# Side-chain substitutions in a minibinder against ribosomal protein bS6

The site on small ribosomal subunit protein bS6 from Bacillota posed a problem of mixed chemistry. Its β-strands and an adjoining loop presented aliphatic and aromatic side chains among charged ones, so a binder had to cover nonpolar surface without stripping water from charges it could not compensate.

Target sequence: MKYEMLYLIDSSIAEDAREALIAKFEGLVASLGGKVLSTDKWGVKKLAYPIDYKSDAFYVLMTFEADGSSIKELDRVCGITDGVLRRMITKAN

Starting 65-residue minibinder: MSFQELLDKVDPEDREELLIKFAEFGPLFDPTSGPPPDEKTQKEHMKDFEEFVAEMERRAAKRLQ

Predicted complex (target, then binder):
Amino acid sequence: MKYEMLYLIDSSIAEDAREALIAKFEGLVASLGGKVLSTDKWGVKKLAYPIDYKSDAFYVLMTFEADGSSIKELDRVCGITDGVLRRMITKAN
Amino acid sequence: MSFQELLDKVDPEDREELLIKFAEFGPLFDPTSGPPPDEKTQKEHMKDFEEFVAEMERRAAKRLQ
């Protein structure tokens, strides 16, 4: 099944820490038996409403294939990872 | 219409905007997506989100005609 995860990274963390987060999630998908199809860094965008008193975030869209049973674990890990303000996983076409 | 159904119906260009809004407003529907704002702010955000969703549904319906 093809999925997309949009996640919002605290824009104040260093670039190398941001790249490590991105690599962490790509590695997690692979470790769960999935395959990353693409990772699109949309860059810093203003938030419509503040999140944790922050007015912007770095947006990343990861597109991947995975078994549906893996999605809960990916969501859990992303939700407890420092530096990730929001995440959302949806089915892709 | 469910969120996934709306995602499947919108034009690819509108899909990004829809994903962004759902991620930003996630606590209104899914508390695991992040901490919710206070109750007054939640009501204001819900209204804005509902107006946004209605607009996306109108755009999707217009394209199908």

All structures and effects on binding were predicted computationally rather than measured.

In the starting model, binder helix 2 lay across the target's strands, helix 1 met the target segment from Met88 to Lys91, and helix 3 reached target loop residue Tyr49. Each variant was made from, and compared with, the best design up to that point, called the working design.

## 1. Q4N/I20A

Q4N/I20A decreased predicted affinity. Binder Gln4 in helix 1 had hydrogen-bonded to the backbone of target Lys91, while Ile20 in helix 2 had rested against target Trp42, Lys45 and Tyr59. Shorter side chains may have fallen out of reach of these partners, but the variant could not be placed reliably on the target.

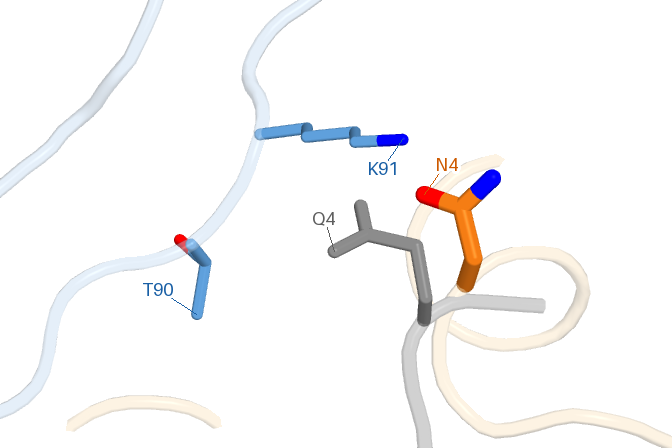
Q4N is overlaid on the earlier design's pose near target Thr90 and Lys91, with the old side chain gray, the new one orange and target residues blue. Throughout, dashed lines are the polar contacts of just the one model drawn; a bond that most other predictions lack is treated as absent in the text.

## 2. R15K/L19V/D48E

R15K/L19V/D48E was computed to be unfavorable. In binder helix 2, Arg15 had formed a salt bridge with target Glu4 and a hydrogen bond to the Lys91 backbone, and Leu19 had contacted target Met88. Binder Asp48 in helix 3 had hydrogen-bonded to target Tyr49. Lysine bridges acceptors less readily than arginine, and valine is shorter than leucine, but no dependable binding geometry emerged to support either explanation.

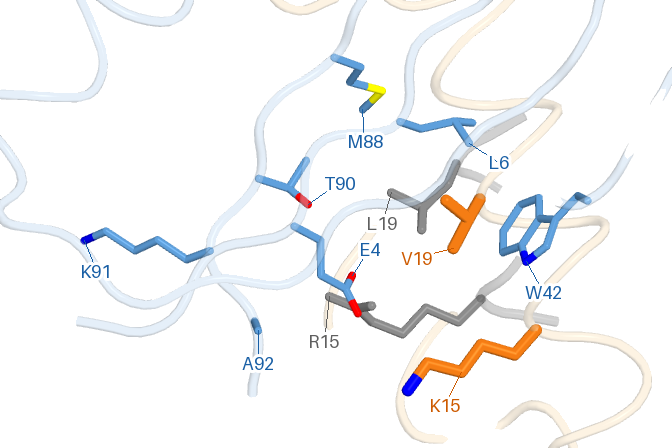
L19V and R15K are shown with target residues including Glu4, Met88 and Lys91.

## 3. E24L/H45M

With E24L/H45M, predicted affinity was essentially unchanged, and the starting design was retained. Binder Glu24 in helix 2 had hydrogen-bonded to target Tyr59 and the Ala48 backbone, whereas leucine only grazed that region. In helix 3, Met45 lay against target Tyr49 as histidine had. The glutamate's hydrogen bonds may have offered little net benefit, unless the substitutions offset each other.

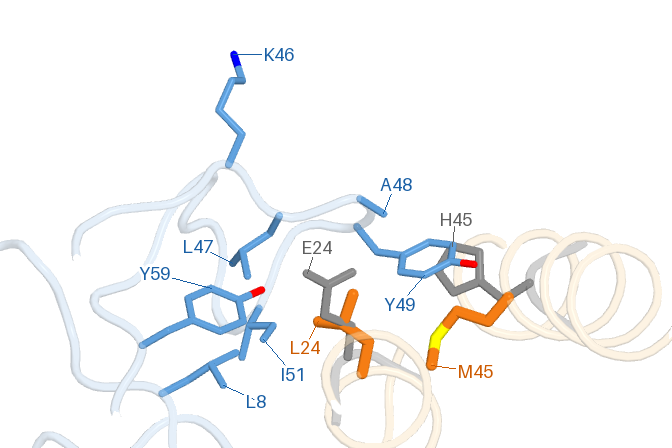
E24L and H45M are shown with target residues including Leu47, Ala48, Tyr49 and Tyr59.

## 4. F3K/K21Y/A23I

The F3K/K21Y/A23I variant was expected to be a stronger binder and became the working design. In helix 2, Ala23 had scarcely reached the target's strands. Isoleucine settled against target Leu6, Leu8, Arg86, Arg87 and Met88, and its backbone hydrogen-bonded to Arg86. Filling this largely nonpolar patch was the likeliest source of the gain, although A23I was not tested alone.

Binder Lys3 gave up most of phenylalanine's contact with target Met88 and Thr90, and Tyr21 found no lasting partner. Elsewhere, the binder's Glu24 backbone gained a hydrogen bond to target Arg86, its Thr32 backbone lost one to target Arg87, and its Glu16 came near target Asp40.

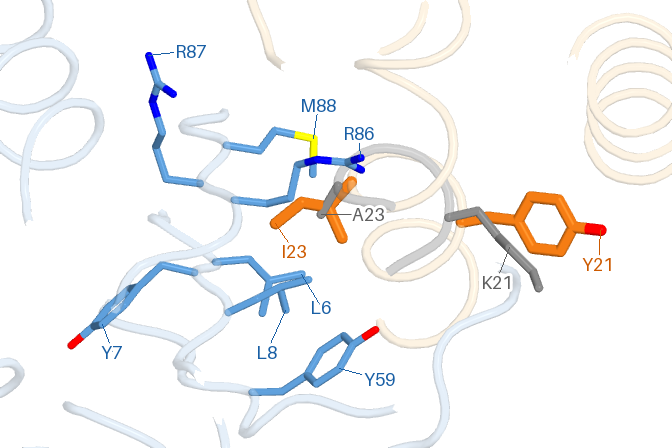
A23I and K21Y are shown with target residues including Leu6, Leu8, Arg86 and Met88.

## 5. E24I/P36H

After E24I/P36H, the modelled interaction became much stronger, and both substitutions were carried forward. Binder Ile24 kept the backbone hydrogen bonds to target Tyr49 and Arg86, while exchanging glutamate's contacts with Leu47, Ala48 and Tyr59 for packing against Tyr49. Binder His45 gained a hydrogen bond to the target's Ala48 backbone.

Binder loop position 36 made no persistent contact before or after, which pointed tentatively to position 24. Removing a partly buried charge may have helped, but shape probably mattered too, since the leucine-containing variant had brought no gain.

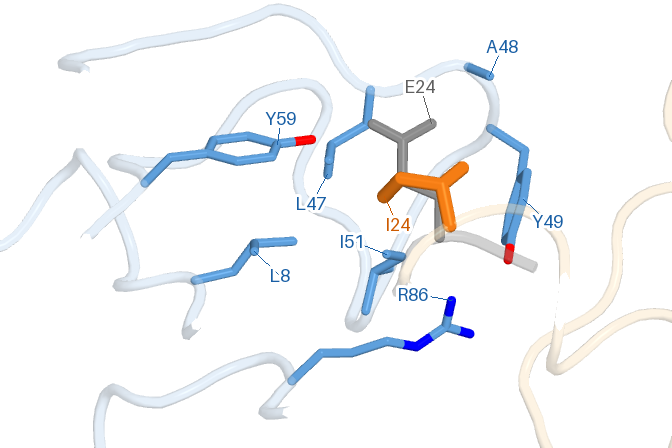
E24I is shown with target residues including Leu47, Tyr49, Tyr59 and Arg86.

## 6. K3R/H45L

K3R/H45L was computed to be favorable and entered the working design. Binder His45 had touched target Ala48 and bonded to its backbone, whereas leucine lay against target Tyr49. An aliphatic side chain can cover an aromatic ring at little cost in desolvation, which may explain the gain. Binder Arg3 lost lysine's marginal contacts with target Met88 and Thr90, so any contribution from it was not evident at the interface.

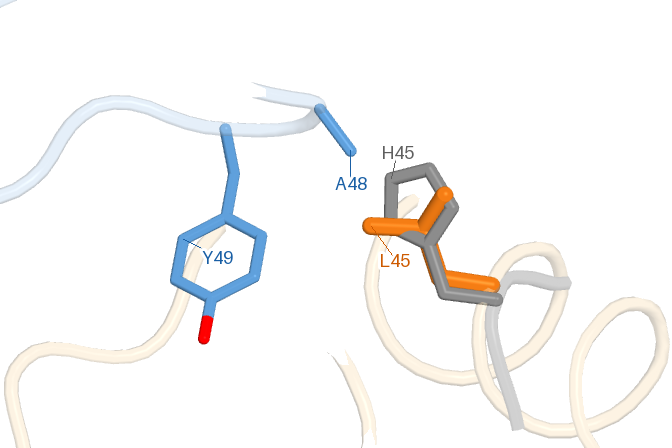
H45L is shown with target Ala48 and Tyr49.

## 7. R3K/F22Y/G26E

R3K/F22Y/G26E was computed to be roughly neutral and was not adopted. In binder helix 2, Tyr22 preserved phenylalanine's contact with target Met88, consistent with either ring suiting the polarizable methionine side chain. Binder Lys3 only brushed that methionine, and position 26 stayed free of stable target contacts.

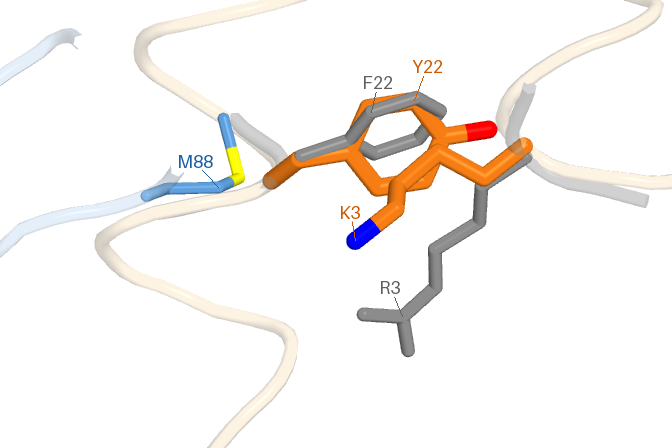
F22Y and R3K are shown with target Met88.

## 8. E16K/G34V

E16K/G34V weakened the modelled interaction. Binder Glu16 in helix 2 had lain on target Trp42, close to the similarly charged Asp40. Lysine kept the tryptophan contact but approached target Lys45, trading one potential repulsion for another. In the binder loop, Val34 lost glycine's light contact with target Arg86. Valine also allows fewer backbone conformations, so either substitution could have been responsible.

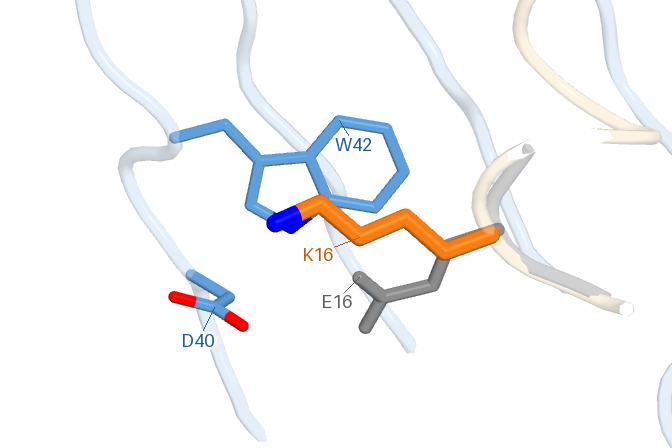
E16K is shown with target Asp40 and Trp42.

## 9. P27Q/L28S

The variant carrying P27Q/L28S in helix 2 was expected to be a weaker binder. Its Gln27 maintained proline's contact with target Arg86 and added a hydrogen bond, but Ser28 abandoned leucine's packing against target Tyr49. New contacts from binder Phe29 to target Tyr49 and binder Pro35 to target Tyr53 evidently did not compensate. Loss of leucine's nonpolar surface or of proline's rigidity was a plausible cause.

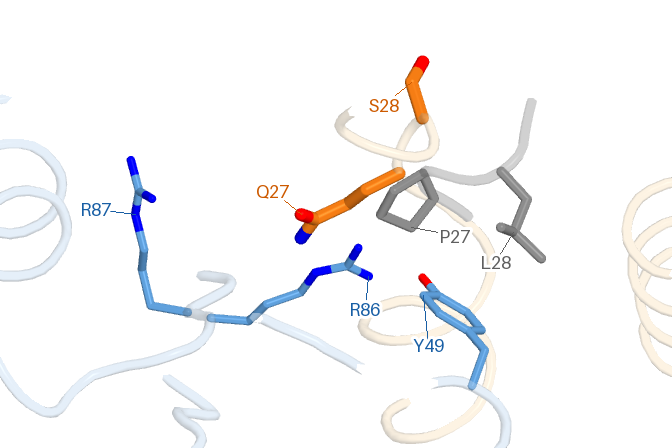
P27Q and L28S are shown with target Tyr49, Arg86 and Arg87.

## 10. E16K/I24V

E16K/I24V left predicted affinity about the same, and the working design stood. Binder Val24, β-branched like isoleucine, retained the packing against target Tyr49 and the backbone hydrogen bonds to Tyr49 and Arg86. Binder Lys16 stayed on target Trp42, this time with no like charge nearby. This apparent tolerance of lysine suggested that G34V had contributed to the loss in variant 8.

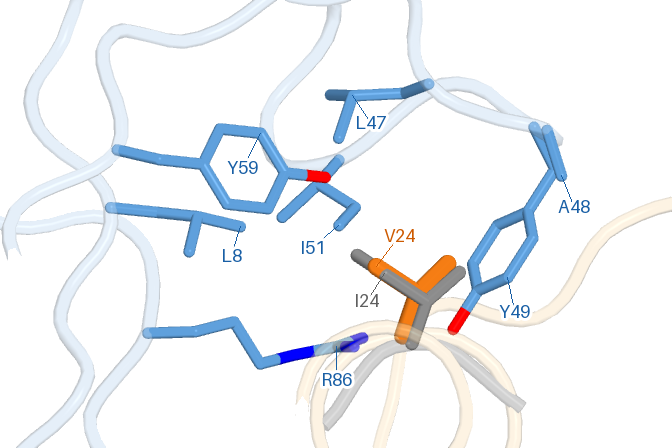
I24V is shown with target residues including Tyr49, Tyr59 and Arg86.

## 11. E16L/L45F

With E16L/L45F, predicted affinity decreased sharply. Binder Leu16 remained on target Trp42 and removed the charge near Asp40, while binder Phe45 touched target Ala48 as well as Tyr49. These contacts did not explain the loss. Phenylalanine may have been too bulky beside the target loop, or position 16 may have needed a polar tip.

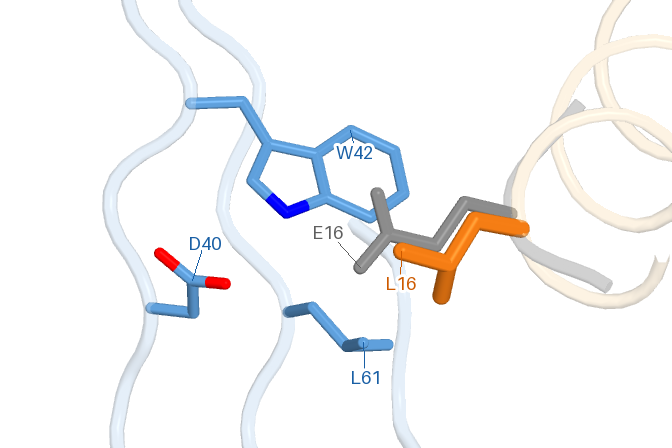
E16L is shown with target Asp40, Trp42 and Leu61.

## 12. L28I/L45W

L28I/L45W was computed to be strongly unfavorable. Binder Trp45 still met target Tyr49, but Ile28 lost leucine's contact with that ring, as did Pro37 in the binder loop. The large indole, the β-branching at position 28, or both may have disrupted the nonpolar cluster around the tyrosine.

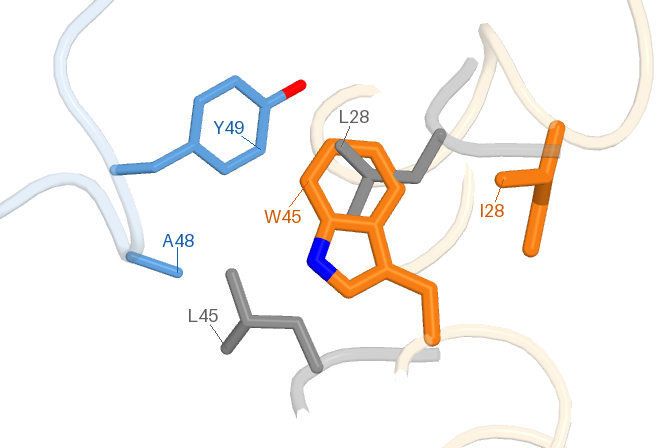
L45W and L28I are shown with target Ala48 and Tyr49.

## 13. D8V/L19H

D8V/L19H made the modelled interaction far weaker. Binder Asp8 in helix 1 had only skimmed target Lys91 and Asn93, whereas Leu19 had sat against target Met88. A polar imidazole probably suited that methionine poorly, although valine could also have destabilized helix 1. The variant's placement was too uncertain to assign new contacts.

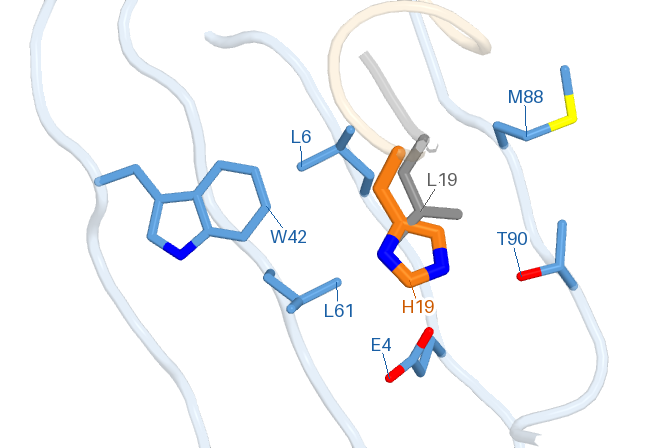
L19H is shown with target residues including Leu6, Leu61 and Met88.

## 14. D8I/I23Y

The D8I/I23Y variant was expected to be a much weaker binder. Binder Asp8 had been peripheral, but Ile23 had fitted among target Leu6, Leu8 and the Arg86 to Met88 segment. Tyrosine may have overfilled this space or buried an unpaired hydroxyl. No reliable complex was obtained, and a cost from replacing Asp8, shared with the preceding variant, could not be excluded.

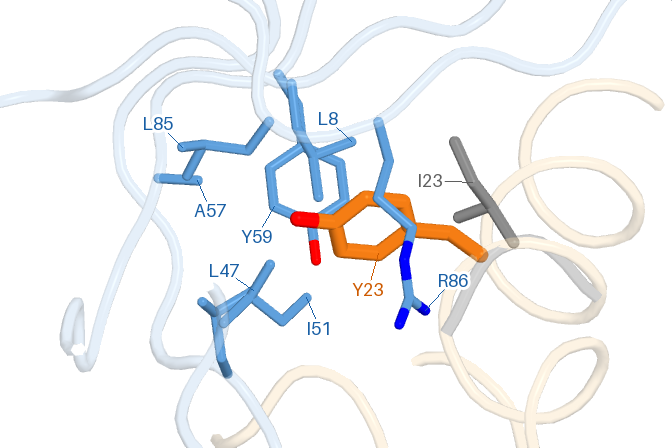
I23Y is overlaid on the earlier design's pose among target residues including Leu8, Tyr59 and Arg86.

## 15. L7F/L19F/L45M

L7F/L19F/L45M produced a large decrease in predicted affinity. Binder Phe7 reached target Met88 in addition to Thr90, Phe19 spread from target Met88 onto Glu4, Leu6, Leu61 and Thr90, and Met45 stayed on target Tyr49. Binder Gln4, Phe25 and Ser33 also gained contacts. However, binder Ile20 left target Lys45, and the Ile24 backbone lost its hydrogen bond to target Tyr49. The larger rings may have shifted helix 2, giving broader contact but a poorer fit.

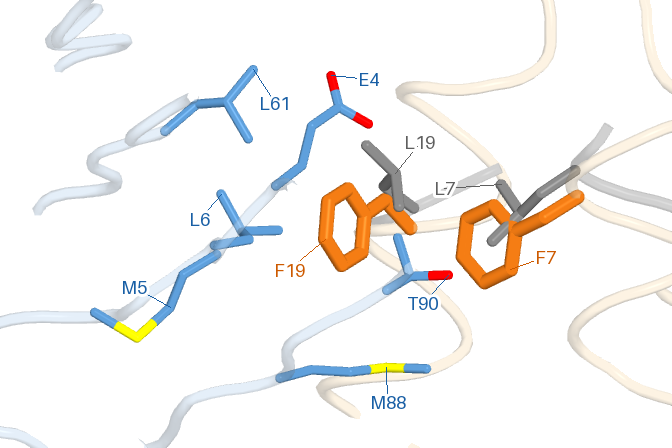
L19F and L7F are shown with target residues including Leu6, Leu61, Met88 and Thr90.

## 16. P27V/L28F

P27V/L28F was computed to be highly unfavorable. Binder Val27 contacted target Tyr49 in addition to Arg86, and Phe28 took leucine's place against that tyrosine. Farther along helix 2, the Ile23 backbone lost its hydrogen bond to target Arg86, and Phe25 separated from target Ala48. Added bulk or the loss of proline may have altered how the helix was seated.

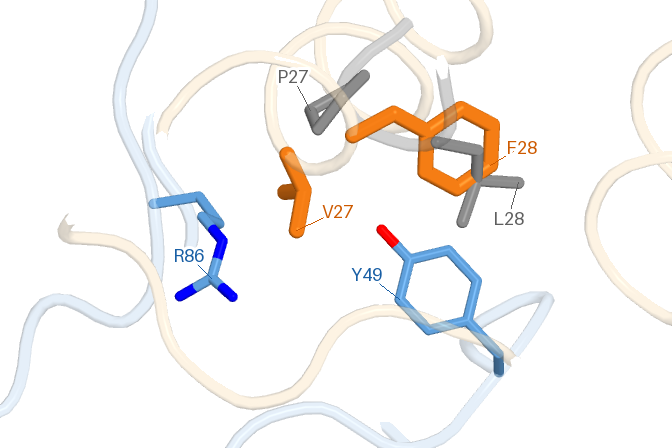
P27V and L28F are shown with target Tyr49 and Arg86.

## The final design and the target's preferences

Variant 6 was the best design overall. It differed from the start by F3R/K21Y/A23I/E24I/P36H/H45L, had a confidently modelled interface, and was expected to be a much stronger binder than the starting design.

Final sequence: MSRQELLDKVDPEDREELLIYFIIFGPLFDPTSGPHPDEKTQKELMKDFEEFVAEMERRAAKRLQ

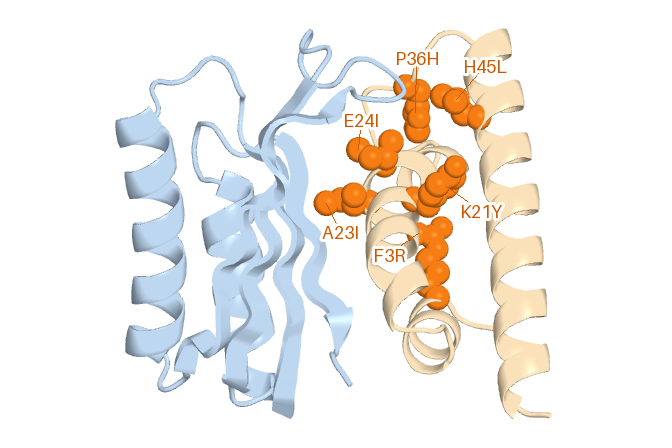
The final complex is shown with the target pale blue, the binder pale orange and side chains that differ from the start as orange spheres.

Because substitutions were always combined, preferences at single positions remained inferences. The predictions favored medium-sized aliphatic side chains at the center of the binder's interface: isoleucine at 23 over target Leu6, Leu8 and Met88, and isoleucine or valine at 24, with backbone hydrogen bonds to target Arg86 and Tyr49. Around that tyrosine they favored leucines at binder positions 28 and 45, accompanied by Pro37, with Pro27 nearby against target Arg86.

The favored designs also retained binder Leu19 and an aromatic residue at 22 against target Met88, Ile20 against target Trp42 and Tyr59, and Leu7 against target Thr90. At the polar edge, binder Gln4 and Arg15 bonded to the target's Lys91 backbone, and the arginine paired with target Glu4.

The predictions disfavored variants that shortened the binder's packing residues at 19, 20 or 28, put polar groups at 19 or 28, or introduced large aromatic rings at 19, 23, 28 or 45. Closely fitting nonpolar side chains that preserved the backbone hydrogen bonds fared better than bulkier ones that simply touched more of the target.